# Designing a minibinder against a DUF4219 domain-containing protein

The target is a DUF4219 domain-containing protein from the fungal order Polyporales, and the sequence used may be just one domain of it. The binding site is a largely helical surface where nonpolar side chains lie among serines and lysines.

Target sequence: MAPGPAAFPKLSNRNYQQWHLDMEARLRTIAALRIVKGQESRPSFTEPLDAGERRDLRDFDNRRDLAAGEIWGCVEREQQTHLEAIRDDPEAMWVKLESVHMQKHPGTRFNTYNALLSFSKLEDESLSSLSTRASQLKSDMKAL

Starting binder sequence: SIIEELYAVKEKYREAAITGKYTEKEQDELLDEFRAEFVKVFSEGYDNGELSYSDQHEQNIKFLDVIMFMAAELQKQ

Folding the sequences together gives this model.
């Protein structure tokens, strides 16, 4: 985690809720939270641009780039794999991390719960067979 | 916390597989007991909003890890 106004643990699989609060606070300090949440859009001006309009575009683009950098730098390496293809788009990064880490997602919720509820040793199944099935399910879940 | 309770359930059954001696029927019962107790605690945490999606995903993987561990220990008998 890069030094900043307040250091906090990088995003892992165990701390999304606290990280989200801390990251929102950091994004506020660089005036980029509204950009990341999709509440502030890049200004749209008619060419030719005057000096004020060019400044406004640079200001927006700089804040957007800072947001992407802050998010990237404040997540653990494993989380960076989710973001590689979208690392210069802070709104997409934010939405992606939310979708990966949010508690309630109907399809994901059902699949997660169903794996626990439906997994049991089968009648006449060897312990080796049980272990193999568990290992395969674990591999399938990690690929998600 | 729910995570601490899930950890305690996992450790209880890891230890039971290491220390106990079981018939085949009792092995089946032990595995079923682990699943039932784990699911009960998991369900409580889920229903109460105490488990993020990441926690749920991780705990499912850990459940399977304990199943594999127990199978290996019980096979030594």
């Amino acid at each position: 985690m890069a030094p900043g106004p307040a250091a906090f643990p990088k995003l892992s699989n165990r701390n999304y809720q606290q990280w989200h609060l801390d990251m929102e606070a950091r994004l506020r300090t660089i005036a980029a939270l509204r950009i990341v949440k999709g509440q502030e859009s890049r200004p749209s001006f008619t060419e030719p641009l005057d000096a004020g309009e060019r400044r406004d575009l640079r200001d927006f683009d700089n804040r957007r780039d800072l947001a992407a950098g802050e998010i990237w730098g404040c997540v653990e390496r494993e989380q960076q794999t989710h973001l590689e293809a979208i690392r210069d788009d802070p709104e997409a990064m934010w939405v992606k991390l939310e979708s990966v880490h949010m508690q309630k997602h109907p399809g994901t919720r059902f699949n997660t719960y169903n794996a626990l509820l439906s997994f049991s040793k089968l009648e006449d199944e060897s312990l080796s067979s049980l272990s193999t099935r568990a290992s395969q399910l674990k591999s399938d879940m990690k690929a998600l | 916390s729910i995570i601490e309770e899930l950890y305690a359930v996992k450790e209880k059954y890891r230890e039971a597989a290491i220390t106990g001696k079981y018939t085949e029927k009792e092995q089946d019962e032990l595995l079923d007991e682990f699943r039932a107790e784990f699911v009960k605690v998991f369900s409580e945490g889920y229903d109460n909003g105490e488990l993020s999606y990441s926690d749920q995903h991780e705990q499912n993987i850990k459940f399977l890890d304990v199943i594999m561990f127990m199978a290996a220990e019980l096979q030594k008998q």

The binder has 77 residues, so any higher number belongs to the target. Its helix 2 lies along the target's Y113, L116 and L117, while helix 3 runs from H101 past M141 and K138 to L127. All structures and changes in binding described here are computed, not measured. Each round mutates the best design so far and is compared with it.

## Scattered sites on helices 2 and 3

Round 1 changes Y to K at positions 46 and 53 and S to T at position 54. For binding, the set is predicted to be neutral. The binder's Y53 packs against H101, M102 and Q103 and forms a backbone hydrogen bond with H101, whereas K53 finds no steady partner. Positions 46 and 54 contribute little contact before or after. The tyrosine's starting contacts therefore seem dispensable.

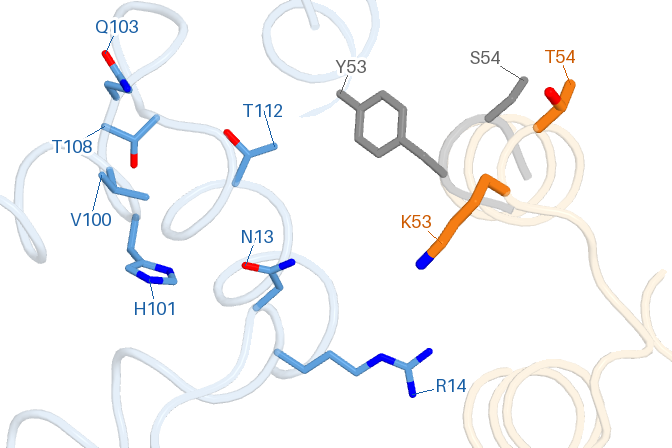
Y to K at position 53 and S to T at position 54 near the target's V100, H101 and Q103, with old side chains gray, new ones orange and target residues blue. The close-ups each come from a single predicted structure, whose polar contacts are dashed; the text follows the consensus of the predictions, so the two can differ.

Round 2 combines D to E at position 32, G to M at position 49 and M to F at position 68. This variant is predicted to perform worse than the best design so far. It cannot be placed reliably on the target, so there are no new contacts to interpret. A rigid ring may fit poorly where M68 meets S131, A134 and S135, but losing the flexible loop glycine could also matter.

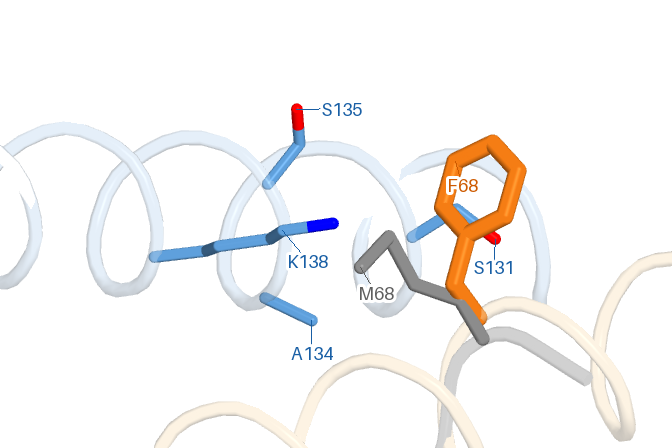
M to F at position 68, beside the target's S131, A134 and S135.

Round 3 changes F to Y at position 38, and predicted binding stays put. Both rings pack against L116, and the added hydroxyl gains no partner on the target.

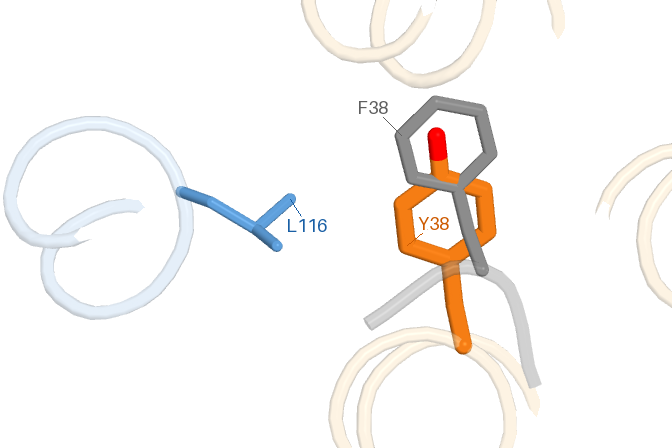
F to Y at position 38, beside the target's L116.

## The inner face of helix 3

Round 4 changes H to I at position 57. The prediction is that this greatly strengthens binding. The histidine packs on M141 and hydrogen-bonds to its backbone. Isoleucine gives up that bond but touches both M141 and T112. The binder also shifts, so that its Y53 hydrogen-bonds to the backbone of F110, its Q56 hydrogen-bonds to T112 and its F42 packs on T112. A branched hydrocarbon probably suits the methionine and the threonine's methyl group better than a polar ring does, and the new pose may add to the gain. I57 is carried forward.

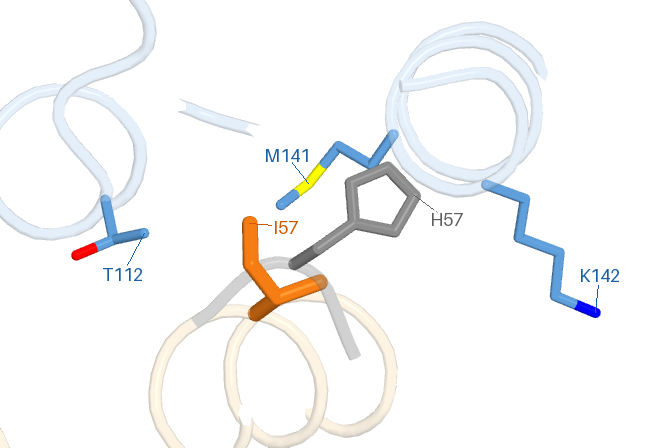
H to I at position 57, with the target's T112, M141 and K142.

Round 5 changes N to I at position 60, and interaction with the target is expected to be favoured. Both residues pack against T112, L116 and M141. The asparagine's hydrogen bond to the T112 backbone disappears, as does the contact between the binder's F42 and T112. Burying an amide costs it its bonds to water, and a single hydrogen bond may not repay that in such nonpolar surroundings. I60 is kept.

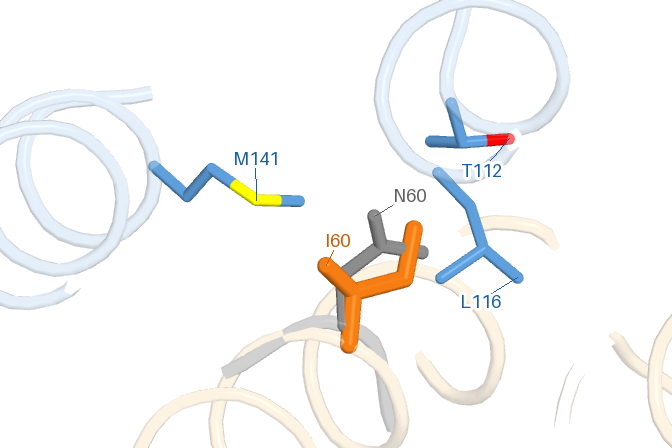
N to I at position 60, among the target's T112, L116 and M141.

Round 6 changes M to I at position 68, with a neutral predicted effect on binding. The shorter isoleucine keeps A134 and S135 but loses S131, while the binder's I67 picks up A134. The exchange appears even, and M68 stays.

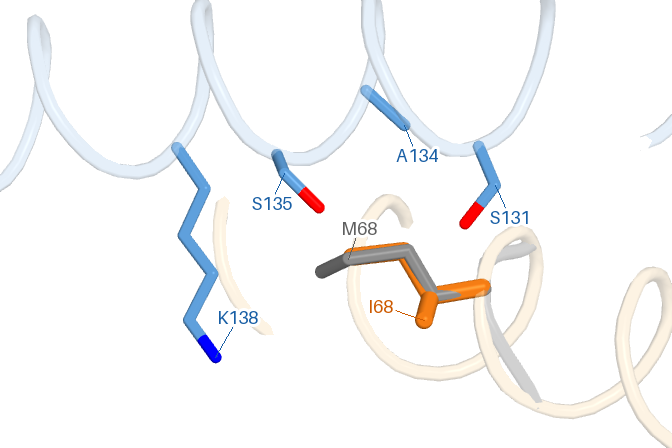
M to I at position 68, facing the target's S131, A134 and S135.

## Helix 2 and the flanks of helix 3

Round 7 brings R to W at position 35, F to L at position 42 and A to V at position 71. The variant is predicted to fare worse than the best design so far. Arginine hydrogen-bonds to the backbone of L117 and F119, whereas tryptophan bonds to that of L116. F42 packs on Y113 and L116, but leucine only grazes L116. Although V71 gains packing on L127 and S131, the pose shifts, and the binder's F38, Y46 and Y53 each lose a contact. Poorer seating of helix 2 is a plausible cause, but no single mutation can be blamed.

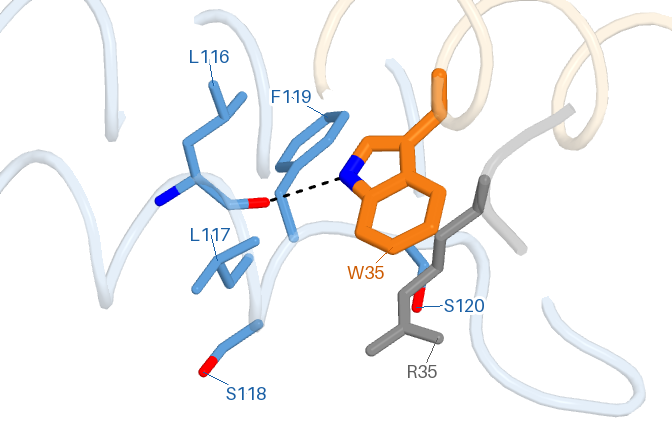
R to W at position 35, along the target's L116 to S120.

Round 8 changes S to I at position 43, and modelled binding holds level. The serine's hydrogen bond to Y113 gives way to added packing on L117, while the binder's F42 loses Y113. Here, trading a polar contact for a nonpolar one seems to break even.

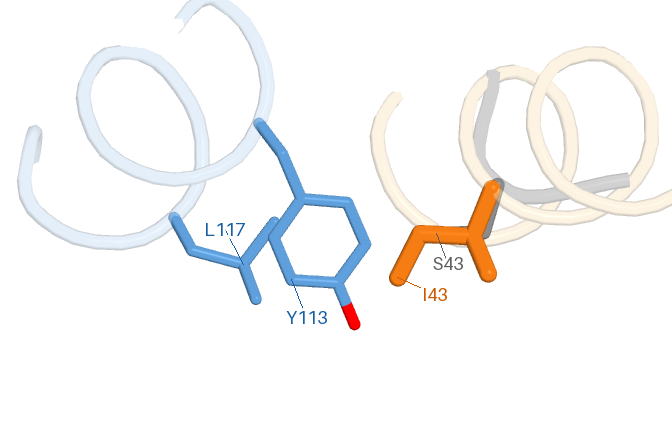
S to I at position 43, with the target's Y113 and L117.

Round 9 changes E to H at position 58, which is predicted to leave binding unchanged. Although next in sequence to I57, neither side chain makes steady contact with the target.

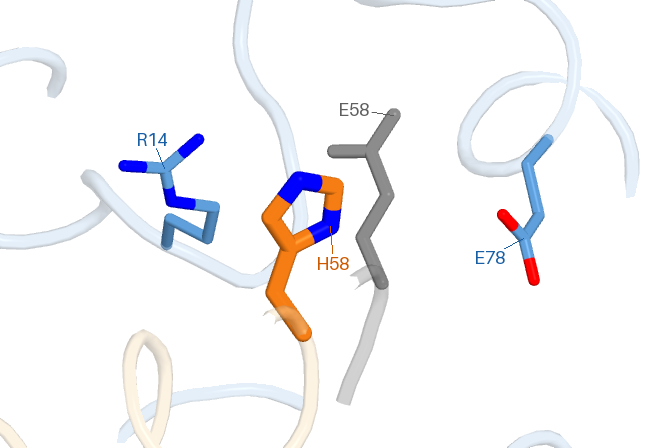
E to H at position 58, shown with the target's R14 and E78.

## Along the length of helix 3

Round 10 combines F to M at position 38, D to S at position 65 and M to D at position 68. Interaction with the target is expected to be disfavoured. M38 still packs on L116, but the salt bridge from D65 to K138 becomes a hydrogen bond from serine. D68 takes over the salt bridge and hydrogen-bonds to S131 and S135, replacing the methionine's packing. These polar bonds may not compensate for uncovering A134 and partly burying a charge, though the three effects cannot be separated.

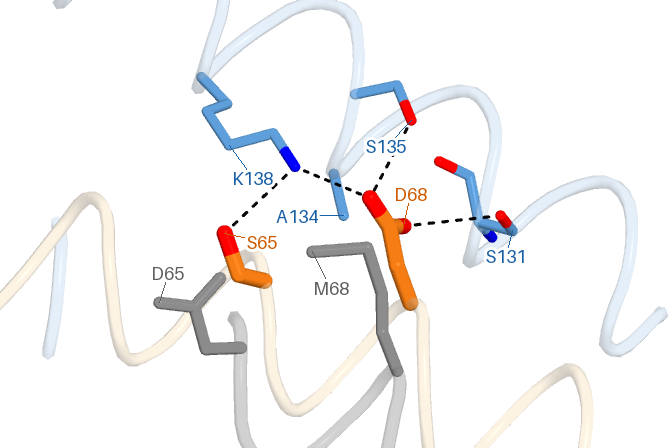
M to D at position 68 and D to S at position 65, near the target's S131, A134, S135 and K138.

Round 11 changes L to M at position 74, which is computed to be neutral for binding. Leucine only brushes L127, while methionine packs on it, as the binder's A71 now does too. This extra contact at the helix end is apparently worth little.

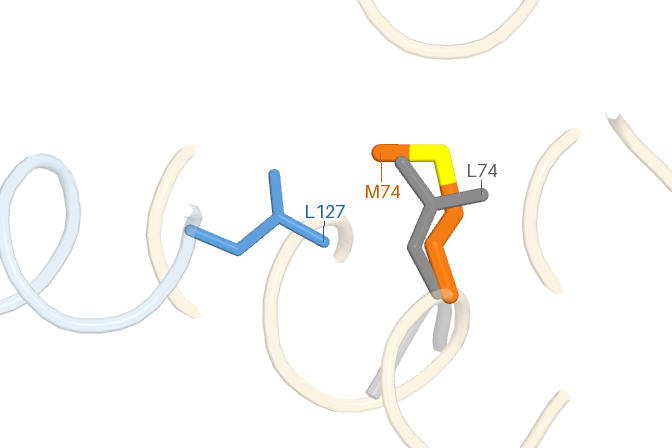
L to M at position 74, beside the target's L127.

Round 12 introduces S to E at position 54, I to M at position 60 and Q to E at position 75. Its predicted performance is on par with the best design so far. M60 keeps the isoleucine's partners and adds A115, consistent with this spot accepting more than one nonpolar shape. E54 has no steady contact, and E75 keeps L127 but lacks the glutamine's hydrogen bond to S128. The binder's Y53 and Q56 also lose contacts with T112, so gains and losses may cancel.

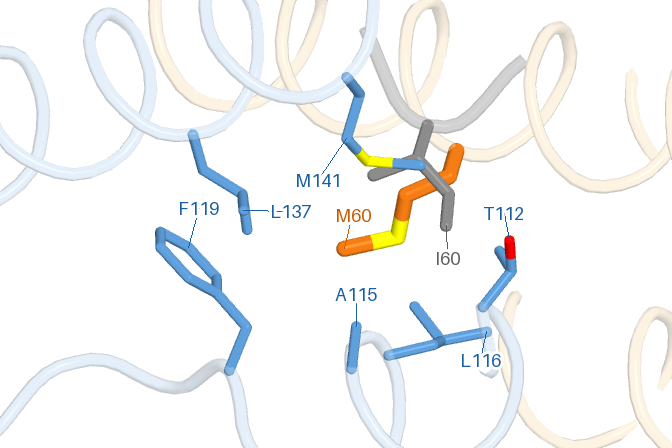
I to M at position 60, among the target's T112, A115, L116 and M141.

Round 13 changes Y to M at position 53, and predicted binding stays where it is. The tyrosine packs on R109 and T112 and hydrogen-bonds to the F110 backbone, while methionine packs on T108 and R109. The binder's Y46 gains R109 as its Q56 loses T112. The tyrosine's hydrogen bond appears replaceable.

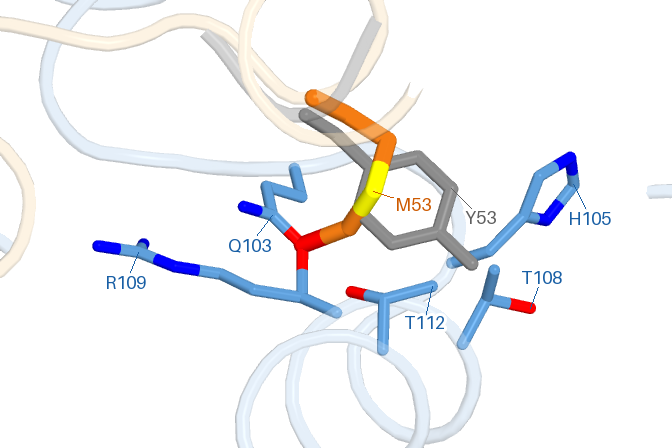
Y to M at position 53, with the target's T108, R109 and T112.

Round 14 changes I to D at position 61. This is predicted to weaken binding. Isoleucine packs against M141 and K138, whereas aspartate offers only a salt bridge to K138. Lysine has a long hydrocarbon stem beneath its charge, and covering that stem and the methionine is probably worth more than another charge pair. I61 stays.

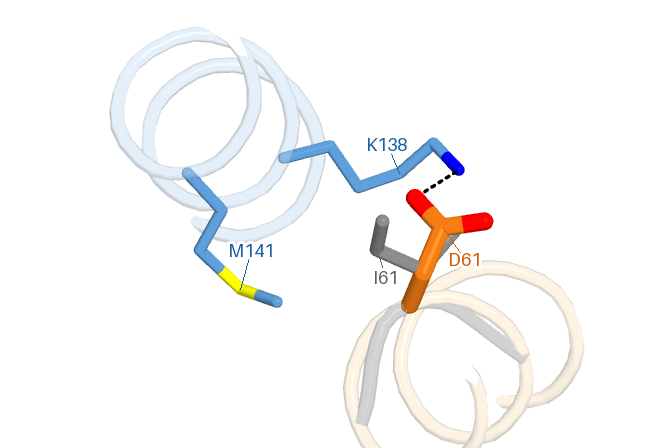
I to D at position 61, beside the target's K138 and M141.

## The ends of the helices and the face between them

Round 15 combines S to T at position 52, Y to F at position 53 and L to F at position 74. The modelled interaction with the target becomes more favourable. F53 gives up the hydrogen bond to F110 but adds M102 and T108 to its packing on R109 and T112. At the other end of helix 3, F74 settles against L127, which leucine hardly reaches. T52, in the loop, makes only glancing contacts, and the binder's Y46 and A71 gain R109 and L127 respectively. Broader nonpolar contact at both ends is a reasonable explanation, but no mutation is tested alone. All three are carried forward.

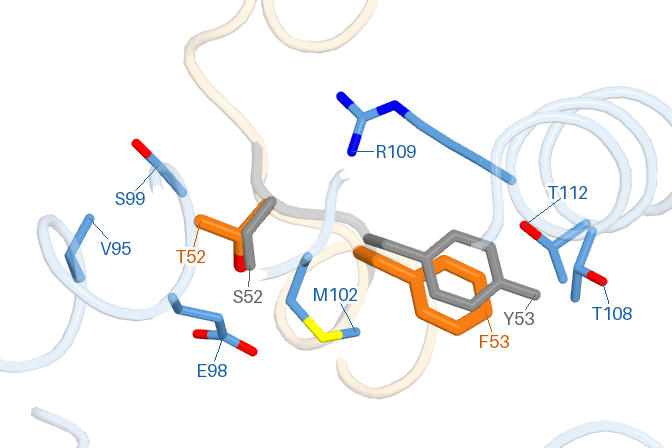
Y to F at position 53 and S to T at position 52, near the target's E98, M102, T108, R109 and T112.

Round 16 changes D to S at position 28, E to Q at position 58 and Q to R at position 75. Together they are predicted to be detrimental to binding. S28 still touches K121 but cannot form the aspartate's salt bridge, and R75 keeps L127 but loses the hydrogen bond to S128. Position 58 remains out of contact. Since round 12 tolerates losing the S128 bond, suspicion falls on the lost salt bridge or on a more positive binder facing a site rich in lysine.

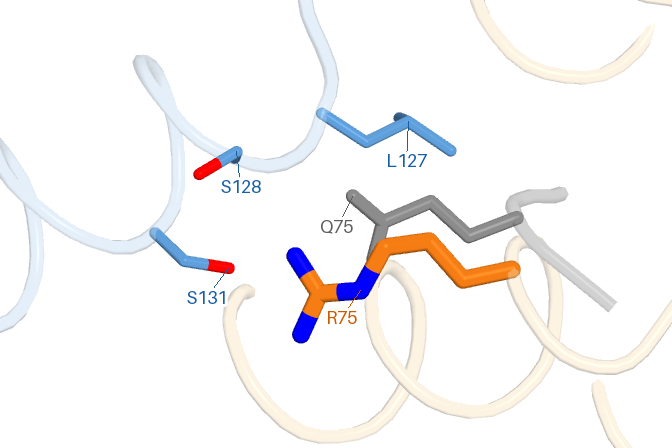
Q to R at position 75, with the target's L127, S128 and S131.

Round 17 combines D to E at position 32, D to F at position 47 and M to I at position 68. The variant is expected to match the best design so far. E32 only skims S120, F47 packs on Y113, and I68 again keeps A134 and S135 without S131. The tolerance of E32 here points toward the other two mutations as the trouble in round 2.

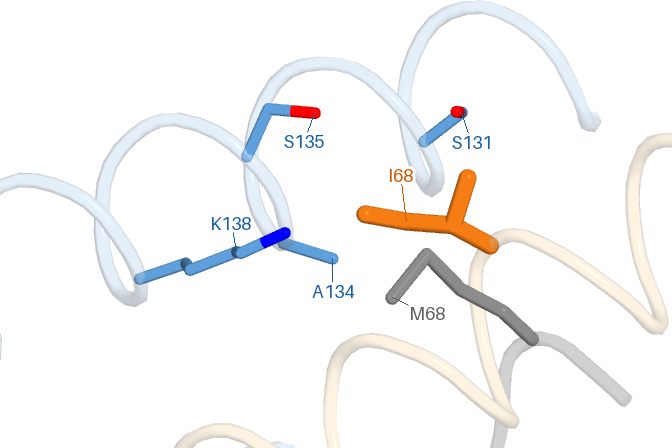
M to I at position 68, near the target's S131, A134, S135 and K138.

Round 18 tests D to F at position 47 alone, and computed binding is about the same. The ring packs on Y113, which aspartate scarcely contacts. That tyrosine already meets the binder's F42, S43 and Y46, so further coverage may add little.

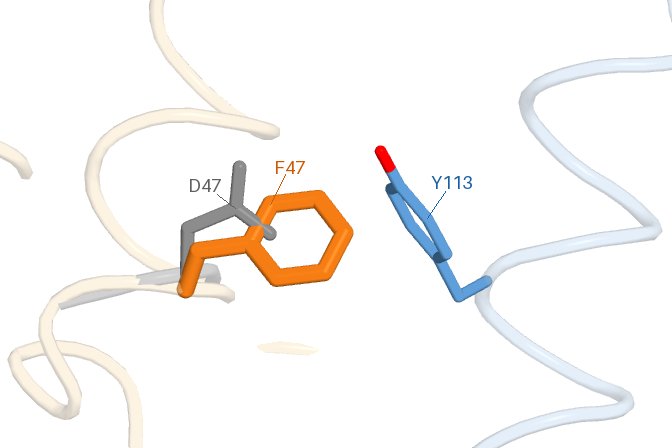
D to F at position 47, beside the target's Y113.

Round 19 changes L to Y at position 31, L to F at position 64 and M to L at position 68. The prediction is much weaker binding. Y31 keeps L130 and adds K121, F64 retains the leucine's partners F119, A134, L137 and K138, and L68 loses S135. Elsewhere, the binder's S43, A71 and Q75 lose contacts. These modest changes do not explain so large a drop. Crowding by the larger rings, especially at the enclosed position 64, is possible but untested.

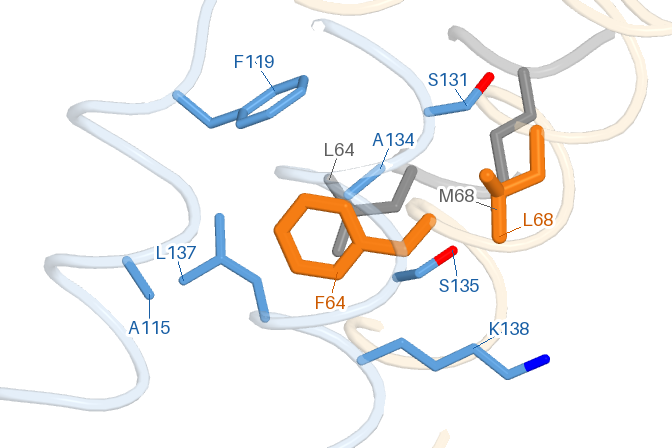
L to F at position 64 and M to L at position 68, with the target's F119, A134, S135, L137 and K138.

## What the target asks of a binder

The best design overall comes from round 15 and differs from the start by T52, F53, I57, I60 and F74. It is predicted to bind far better than the starting binder, with a confidently modelled interface.

Final binder sequence: SIIEELYAVKEKYREAAITGKYTEKEQDELLDEFRAEFVKVFSEGYDNGELTFSDQIEQIIKFLDVIMFMAAEFQKQ

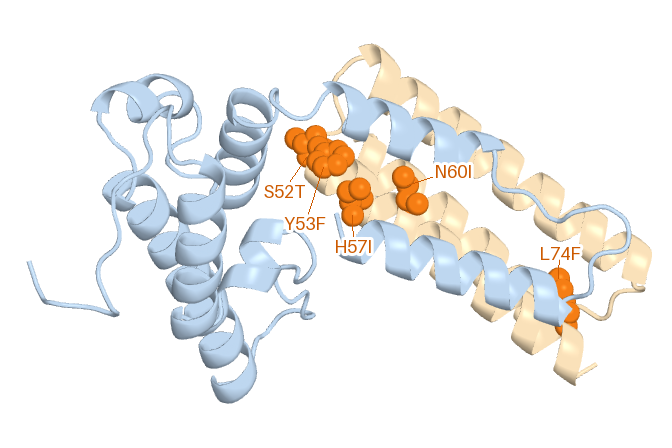
The final complex, with the target pale blue, the binder pale orange and side chains that differ from the start as orange spheres.

The predictions favour a continuous nonpolar face on helix 3. The clearest evidence is for isoleucine at binder positions 57, 60 and 61, covering the target's T112, L116, M141 and the stem of K138. They also favour keeping leucine at 64 and methionine or isoleucine at 68. Phenylalanines at 53 and 74 extend this face, though they are supported only as a group with T52.

On helix 2, the favoured design keeps an aromatic ring at 38 against L116, F42 against Y113 and L116, L31 against L130, and R35 bonded to the target's backbone. Its D28 and D65 pair with the target's K121 and K138. The evidence for most of these comes from combined mutations and is less certain.

The predictions argue against replacing nonpolar packing with a charge at 61 and, more tentatively, at 68. Larger rings at 31, 35, 64 or 68, and a more positive binder, also warrant caution. Added nonpolar contact at 43 or 47 brings no predicted gain, so it appears most useful in the patch around the target's T112 and M141.